Mutating a nanobody against the Culicoides protein CSON013684

The target was CSON013684 from Culicoides, possibly just one domain of it: MLSHKIILLSIIYLSYHIDFSYQSKDKASLKVTNKIYSNLFVRRREEHKHLLQHLKTTDKYEKRYKLIELAFEKIINGLRDSKGTLEDVNYNPGLEFPDDQGITDALAFVLENTCLLSDLILHFPDISYRILKNVRDWKPLLNWCIKYTKQVDQVVDNISMKMLELSYQEINEEERSPEYFNPYLEANQKKQPNQDIRKINEKKPKKKIKKGPQLTGGRSEL

The starting binder was this nanobody, numbered sequentially along its chain: QVQLQESGGGLVQAGGSLRLSCAASGRTSIIFIMGWFRKAPGKEREFVAAINLIDGSTYYADSVKGRFAFSRDNAKNTVYLQMNSLKPEDTAVYYCVAGLTIPIRVSNPDEYRYWGQGTQVTVSS

Predicted structure:
């Protein structure tokens, strides 16, 4: 095994040369590999964490609702368009990244924004349901996007994979495992020291947010 | 693929104004941010301004704050940069840019997937 110093220097060298290559060459001619893209994907997920934090700290419900609504509108429109592009060329998600920039951009959009949409659904299920109930054929679209994205396990990290599985169960009640619960809702239960965390889906304070966006009476919660 | 078409460049005297336009066409559904960079001879590309297409938030380089103003027409996928109180140091080729994400650092040119051909702005002293 190479020493940690040699391995670290090799990683730093490769990262530097990748960044330099993007700056010094026509990006249209640069081939994107699964390895290169997986590093970009991690960075995109960090950007998504910043967006989620912003939404969580937005103190006015009406402002938070509007921001999420605008994000859903943009994301869903882009997912429909990108799904169409990928289906038109029958791109197999298990293969190396495509050379065509239009196909590459569509693939990246699906991978990244399916994860972001899943974040929004899991963190804000009541708001998400209120928005999605007015979106034509939203469940078939999201199911397709989640299943498609899960097939790209050479790029999508394990944490994002687990989150995608949670979001799939959140929107497909009939396919939930008996152990399913949304860990992003009442994760902070400081007043319940003796409660078994395995019963977290029985939270008492705000039961109207226990279920995903398909719950009726999705409300001003919010 | 997204195409960006700039217009509105030209020659203007110091203290004058110009309005740049950038129309996005093609698969505009996948872009989240639009903006402007500029390149002067002998200098590296410099961030000028950007607008978040989701919430309309705007960002400006310190060198142009208060003088330049962003606006957009969502129906036409077009953004505008009103440039007032122009100085000779504003002379550059101005590039419209579009990104597939809202980057943490809007000033990093590597975050922008699509670039226009550029429009020349020349400010005479």
């Amino acid at each position: 095994m190479l020493s940690h110093k040699i391995i670290l220097l090799s990683i730093i060298y490769l990262s530097y040369h990748i960044d330099f290559s993007y700056q010094s060459k026509d990006k249209a001619s640069l081939k994107v590999t699964n390895k290169i893209y997986s590093n970009l994907f991690v960075r995109r997920r960090e950007e998504h964490k910043h967006l989620l934090q912003h939404l969580k700290t937005t103190d006015k419900y009406e402002k938070r609702y509007k921001l999420i609504e605008l994000a859903f509108e943009k994301i869903i429109n882009g997912l429909r368009d990108s799904k169409g592009t990928l289906e038109d060329v029958n791109y197999n998600p298990g293969l190396e990244f495509p050379d065509d920039q239009g196909i590459t951009d569509a693939l990246a959009f699906v991978l990244e924004n399916t994860c972001l949409l899943s974040d929004l659904i899991l963190h804000f299920p009541d708001i998400s349901y209120r928005i999605l109930k007015n979106v034509r054929d939203w469940k078939p679209l999201l199911n397709w996007c989640i299943k498609y994205t899960k097939q790209v396990d050479q790029v999508v990290d394990n944490i994002s994979m687990k989150m995608l599985e949670l979001s799939y169960q959140e929107i497909n009640e009939e396919e939930r495992s008996p152990e399913y619960f949304n860990p992003y809702l009442e994760a902070n239960q400081k007043k319940q020291p003796n409660q078994d965390i395995r019963k977290i889906n029985e939270k008492k304070p705000k039961k109207k947010i226990k279920k995903g966006p398909q719950l009726t009476g999705g409300r001003s919660e919010l | 693929q997204v195409q960006l078409q700039e217009s509105g460049g030209g020659l203007v005297q110091a203290g004058g104004s110009l309005r740049l336009s950038c129309a996005a066409s093609g698969r505009t559904s996948i872009i989240f941010i639009m903006g402007w960079f500029r390149k002067a001879p002998g200098k590296e590309r410099e961030f000028v301004a950007a607008i978040n297409l989701i919430d309309g938030s705007t960002y400006y380089a310190d060198s142009v704050k208060g003088r330049f103003a962003f606006s957009r027409d969502n129906a036409k996928n077009t953004v505008y940069l009103q440039m007032n109180s122009l100085k000779p140091e504003d002379t550059a080729v101005y590039y419209c840019v579009a990104g597939l994400t809202i980057p943490i650092r809007v000033s990093n040119p590597d975050e922008y997937r699509y670039w226009g051909q550029g429009t020349q702005v020349t400010v005479s002293s």

The site was largely helical. The binder's CDR1 lay against target K74, D81 and F109, CDR2 reached L70, and CDR3 met a charged stretch including R43, R44, E47 and D105. All structures and binding outcomes here were computed, and none was measured. Every mutation was in the binder, and each mutant was built from and compared with the incumbent, the best design up to then.

We began with D110T+Y112D in CDR3. D110 hydrogen-bonded to target Q23, while Y112 had no lasting contact. The mutant was predicted to bind far worse, and the model could not place it reliably. The lost bond may have mattered, or the tyrosine may have supported the loop.

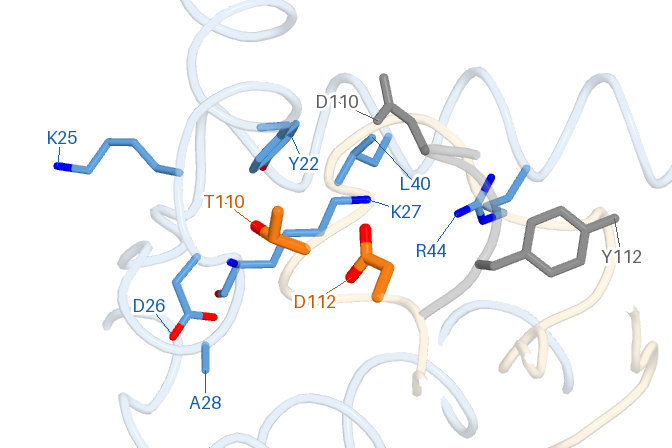
D110T+Y112D overlaid on the earlier pose near target K25, D26 and R44, with old side chains gray, new ones orange and target residues blue. The close-ups each come from a single predicted structure, whose polar contacts are dashed; some don't hold up in repeat predictions, and the text doesn't count them.

I31E+F32M changed CDR1, where the I31 backbone bonded to target K74 and F32 rested against K74 and F109. Predicted affinity came out far behind, with no dependable pose. Losing the ring, or adding charge beside a greasy patch, could have been responsible.

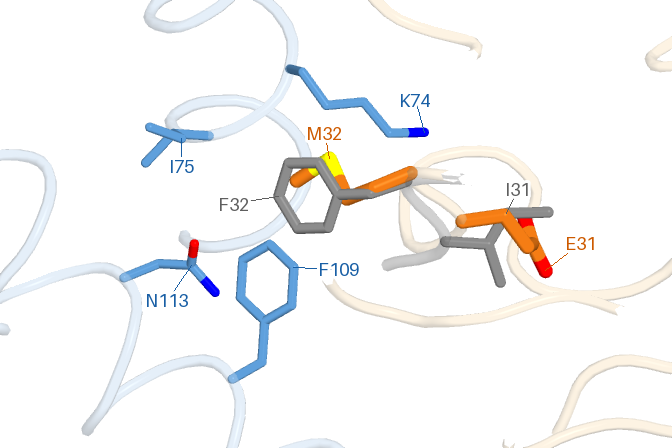
I31E+F32M overlaid on the earlier pose, with target K74, I75 and F109.

Next came T101Y+P103M in CDR3. T101 touched target R44 and hydrogen-bonded to E47, which P103 only grazed. In the model, the pair helped binding greatly and became the incumbent. Y101 kept R44 but lost the bond, while M103 lay against E47 and L51. The pose shifted, bringing binder I102 onto target L51 and L116, and binder I54 onto K74. Added hydrophobic burial was the likely gain, though neither mutation was tested alone.

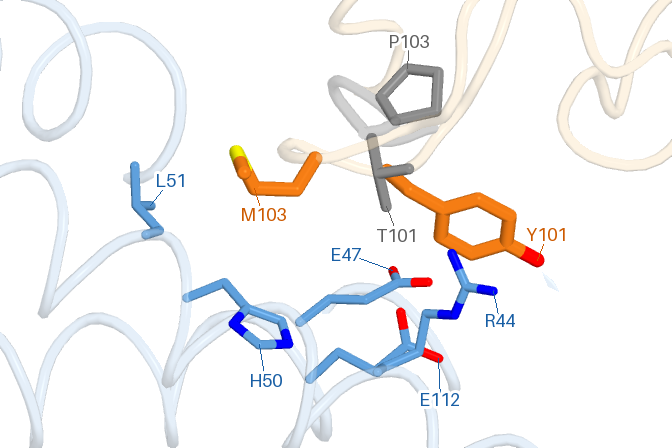
T101Y+P103M with the old binder overlaid on the new pose, beside target R44, E47 and L51.

I33Y replaced a CDR1 residue with no regular target contact. Swapped into the incumbent, it boosted predicted binding and was kept. Y33 made no regular contact either, but the pose adjusted: the binder's S29 backbone bonded to K74, and its Y114 settled against Q101 and D105. The benefit was presumably indirect, perhaps through loop positioning.

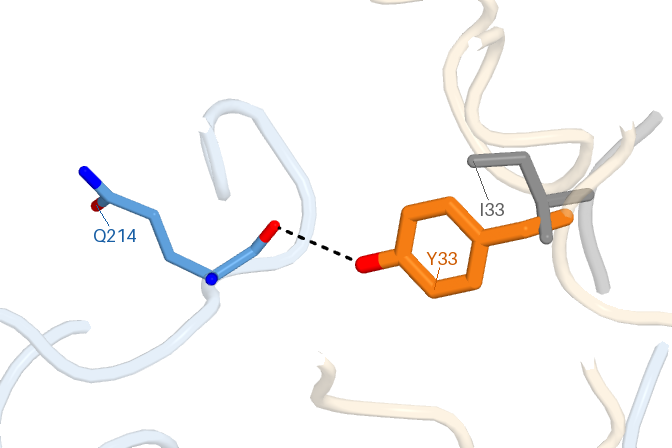
I33Y, with target Q214.

F32Y+Y59M+M103Y touched all three loops. F32 sat against target K74, I75, F109 and N113, Y59 bonded to the backbone of T216 and G217 in the target's tail, and M103 met E47 and L51. The mutant was expected to bind worse. Y32 added a hydrogen bond to N113, M59 touched the tail without the old bonds, and Y103 reached H50, L51 and the tail. Binder Y114, however, stopped packing against Q101 and D105, so the new contacts may have come at the expense of better ones.

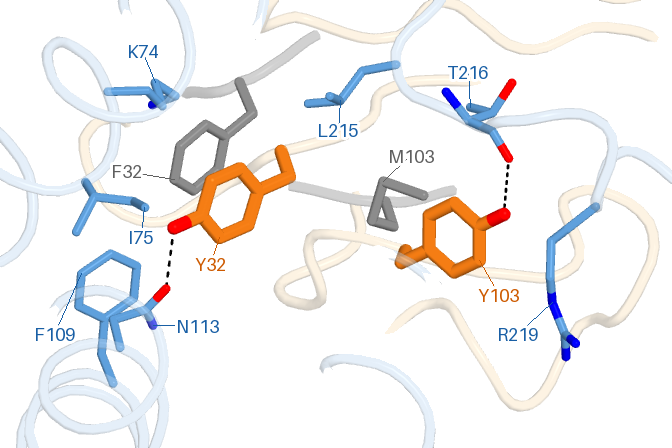
F32Y and M103Y, with target K74, F109, N113 and T216.

In D55W+Y101T+V106L, D55 of CDR2 had only brushed target L67, L70 and L215, Y101 lay against R44 and E112, and V106 had no persistent contact. Computed affinity came out ahead, and this became the incumbent. W55 covered L51, L67 and L70 and hydrogen-bonded to the L67 backbone. The restored T101 still touched R44, and L106 stayed clear of the target. A large aromatic should suit leucines better than a carboxylate, making W55 the plausible, though unisolated, cause.

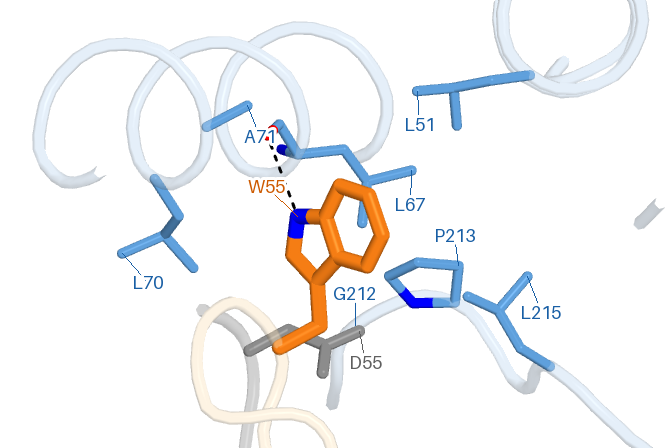
D55W, with target L51, L67 and L70.

I30L+M103L altered the residue resting on target F109 and the one spanning E47 and L51. It neither helped nor hurt modelled binding, so the incumbent stayed. L30 added G78 and D105 to its contacts, while L103 kept E47 and lost L51. Both swaps may have been harmless, or their effects may have cancelled.

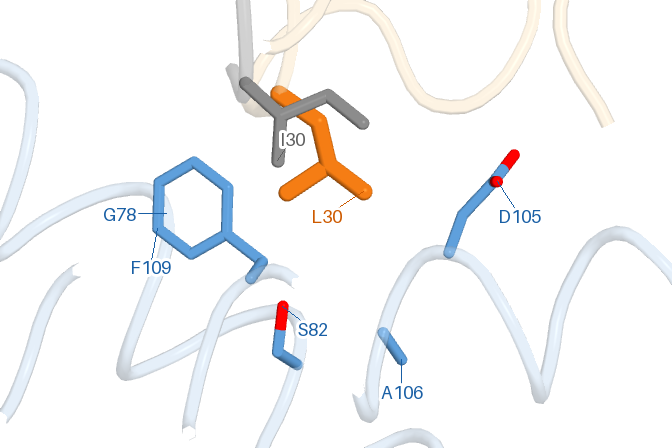
I30L, with target G78, D105 and F109.

Then came S29A+I30L+R113E. S29 touched target N77 and bonded to K74 and D81, I30 met F109, and R113 lay against Q101 and formed a salt bridge with D105. The change severely impaired predicted binding, leaving no trustworthy pose. Since L30 had just been tolerated, suspicion fell on the lost serine hydroxyl and on placing a negative charge opposite D105.

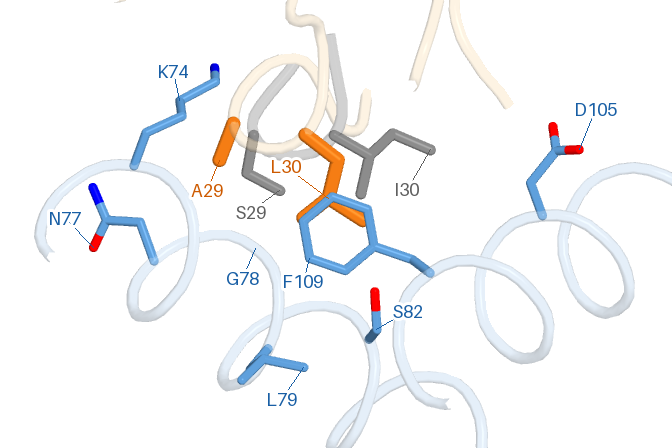
S29A and I30L overlaid on the earlier pose, with target K74, N77 and F109.

F32H+M103Y+I104N replaced the ring on target K74, I75 and F109, the methionine on E47 and L51, and an isoleucine that no longer held a contact. The mutant was predicted to bind much worse and could not be placed with confidence. All three mutations added polarity, which may have undermined the hydrophobic packing.

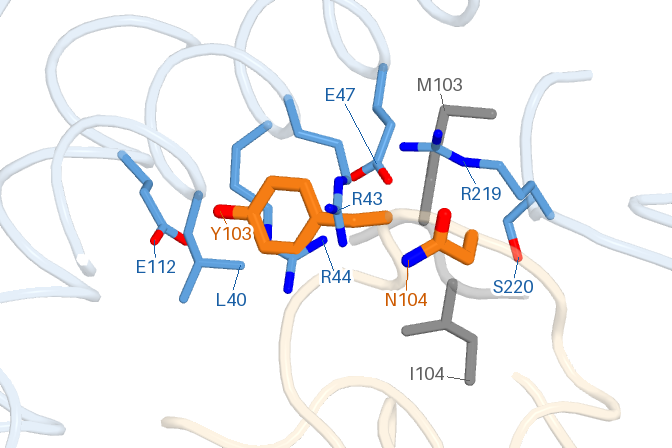
M103Y and I104N overlaid on the earlier pose, with target R43, R44 and E47.

F32P+R105L+Y114L changed that same ring, an arginine near the like-charged target R43, and a tyrosine that touched Q101 and hydrogen-bonded to D105. Expected affinity fell far behind, and no reliable pose emerged. Any relief from repulsion was probably outweighed by losing the aromatic contacts, and proline may also have distorted CDR1.

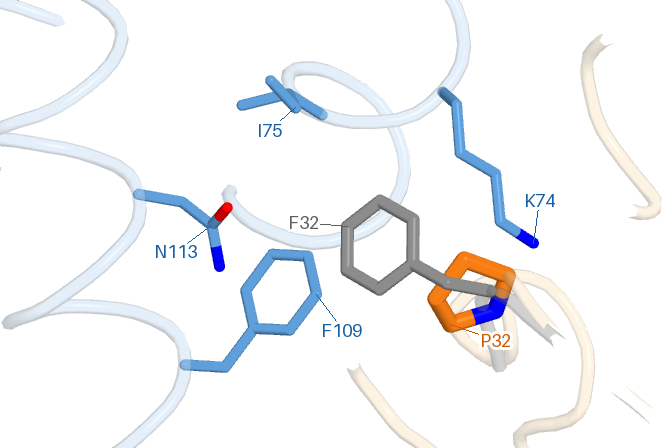
F32P overlaid on the earlier pose, with target K74, I75 and F109.

M34V+I54V shortened M34, which had no stable target contact, and I54, which lay on L70, A71 and K74. Computed binding was essentially unaffected, and the incumbent remained. V54 reached the same residues, while binder F32 traded I75 for N113. A smaller hydrophobe apparently sufficed at 54.

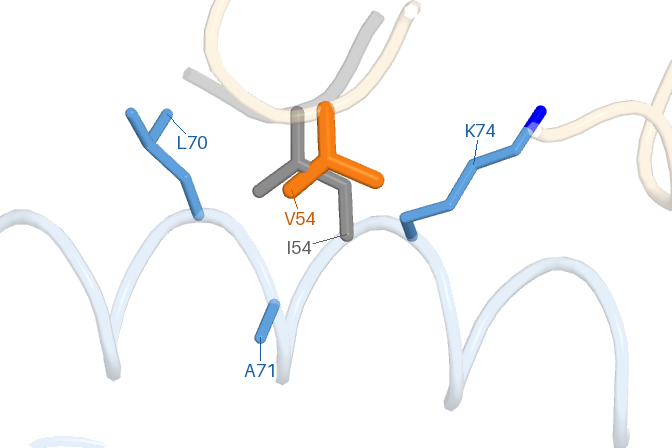
I54V, with target L70, A71 and K74.

R27N removed a CDR1 arginine that formed a salt bridge with target D81 and hydrogen-bonded to T85 and the G102 backbone. The swap left predicted binding about the same and was not adopted. N27 merely grazed D81. Perhaps the arginine's bonds added little because water competes well for such polar partners.

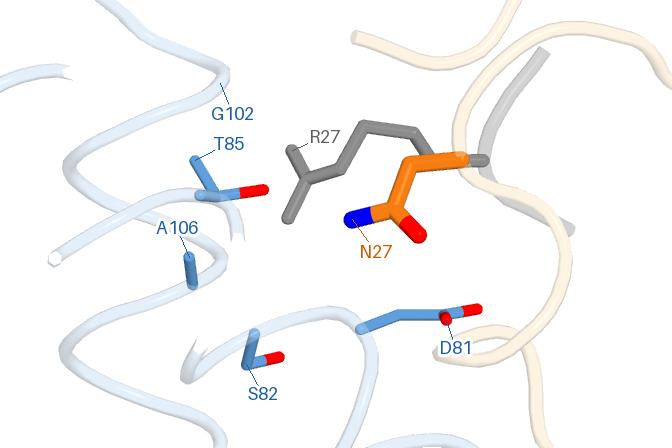
R27N, with target D81, T85 and G102.

I30A+T101I changed the residues touching target F109 and R44, respectively. The mutant was modelled to bind far worse, in a different pose. A30 held no contact, and I101 lay against L51 instead. Alanine may have been too small to cover F109, or the greasier 101 may have favored another placement.

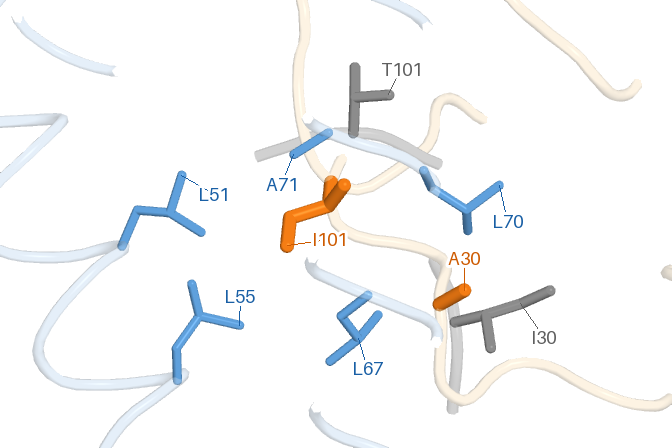
I30A+T101I with the old binder overlaid on the new pose, near target L51, L67 and L70.

R113Y+Y114F altered neighbors that both lay against target Q101 and D105, holding the latter by a salt bridge and a hydrogen bond. Predicted affinity came out well behind, by a large margin. Neither new residue kept a contact, and the binder also lost its R27 salt bridge, its S29 bond to K74 and its L100 contact with D105. This suggested that the polar grip on D105 helped set the whole pose.

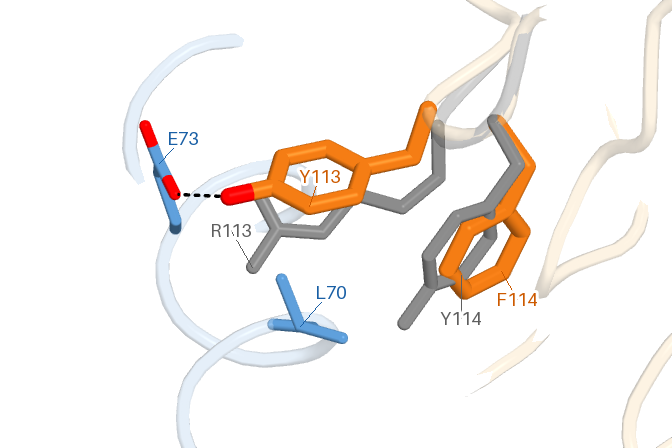
R113Y+Y114F with the old binder overlaid on the new pose, near target L70 and E73.

I54M revisited the isoleucine on target L70, A71 and K74. It made no real difference to computed binding, so the incumbent stood. M54 met the same residues, suggesting that this surface accepted several aliphatic shapes.

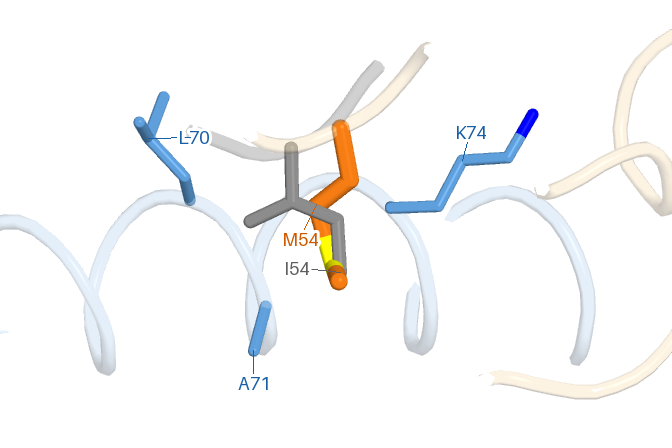
I54M, with target L70, A71 and K74.

T28E+R105S changed a threonine whose backbone bonded to target K74, along with the arginine near R43. The pair sharply impaired predicted binding, and no convincing pose was found. The contacts did not explain this, since a backbone bond could have survived and a repulsion was removed.

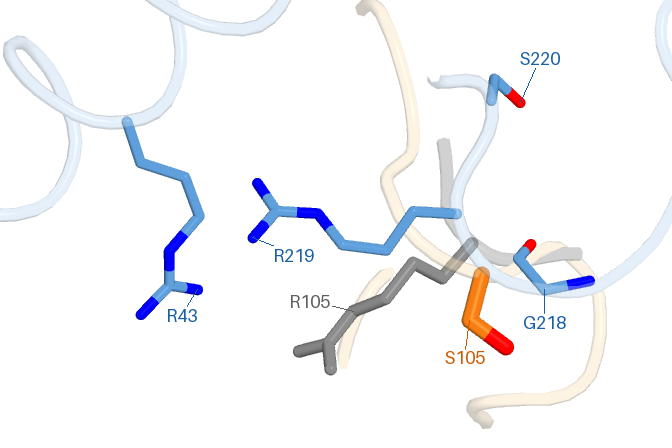
R105S overlaid on the earlier pose, with target R43 and R219.

The best design overall carried I33Y+D55W+P103M+V106L, with position 101 back at threonine. It had a confidently modelled interface and was predicted to bind far better than the start: QVQLQESGGGLVQAGGSLRLSCAASGRTSIIFYMGWFRKAPGKEREFVAAINLIWGSTYYADSVKGRFAFSRDNAKNTVYLQMNSLKPEDTAVYYCVAGLTIMIRLSNPDEYRYWGQGTQVTVSS

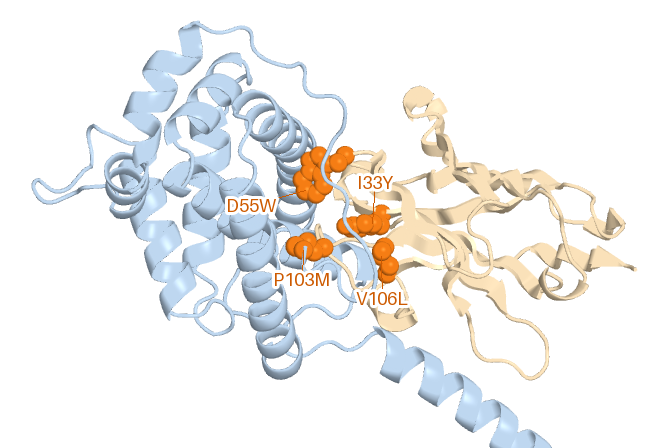
The final complex, with the target pale blue, the binder pale orange and side chains that differ from the start as orange spheres.

What, then, did this target want? The predictions favored hydrophobic cover for its leucines, supplied by binder W55 on L51, L67 and L70, I102 on L51 and L116, and M103 on L51. Position 54 accepted isoleucine, valine or methionine. Against target F109, they favored isoleucine or leucine at binder position 30 and phenylalanine at 32, with CDR1 backbone bonds to K74 and tyrosine at 33 in an apparently supporting role. At target D105, they favored a positive charge and a hydrogen-bond donor, supplied by R113 and Y114. The R27 salt bridge, by contrast, looked dispensable.

The predictions argued against shrinking position 30, replacing F32, removing the partners of D105, or adding acidic residues at 28, 31, 112 or 113. Even R105, despite its like-charged neighbor, was never replaced without a predicted loss. All those warnings came from combined mutations, so they marked positions to treat carefully without proving any single one essential.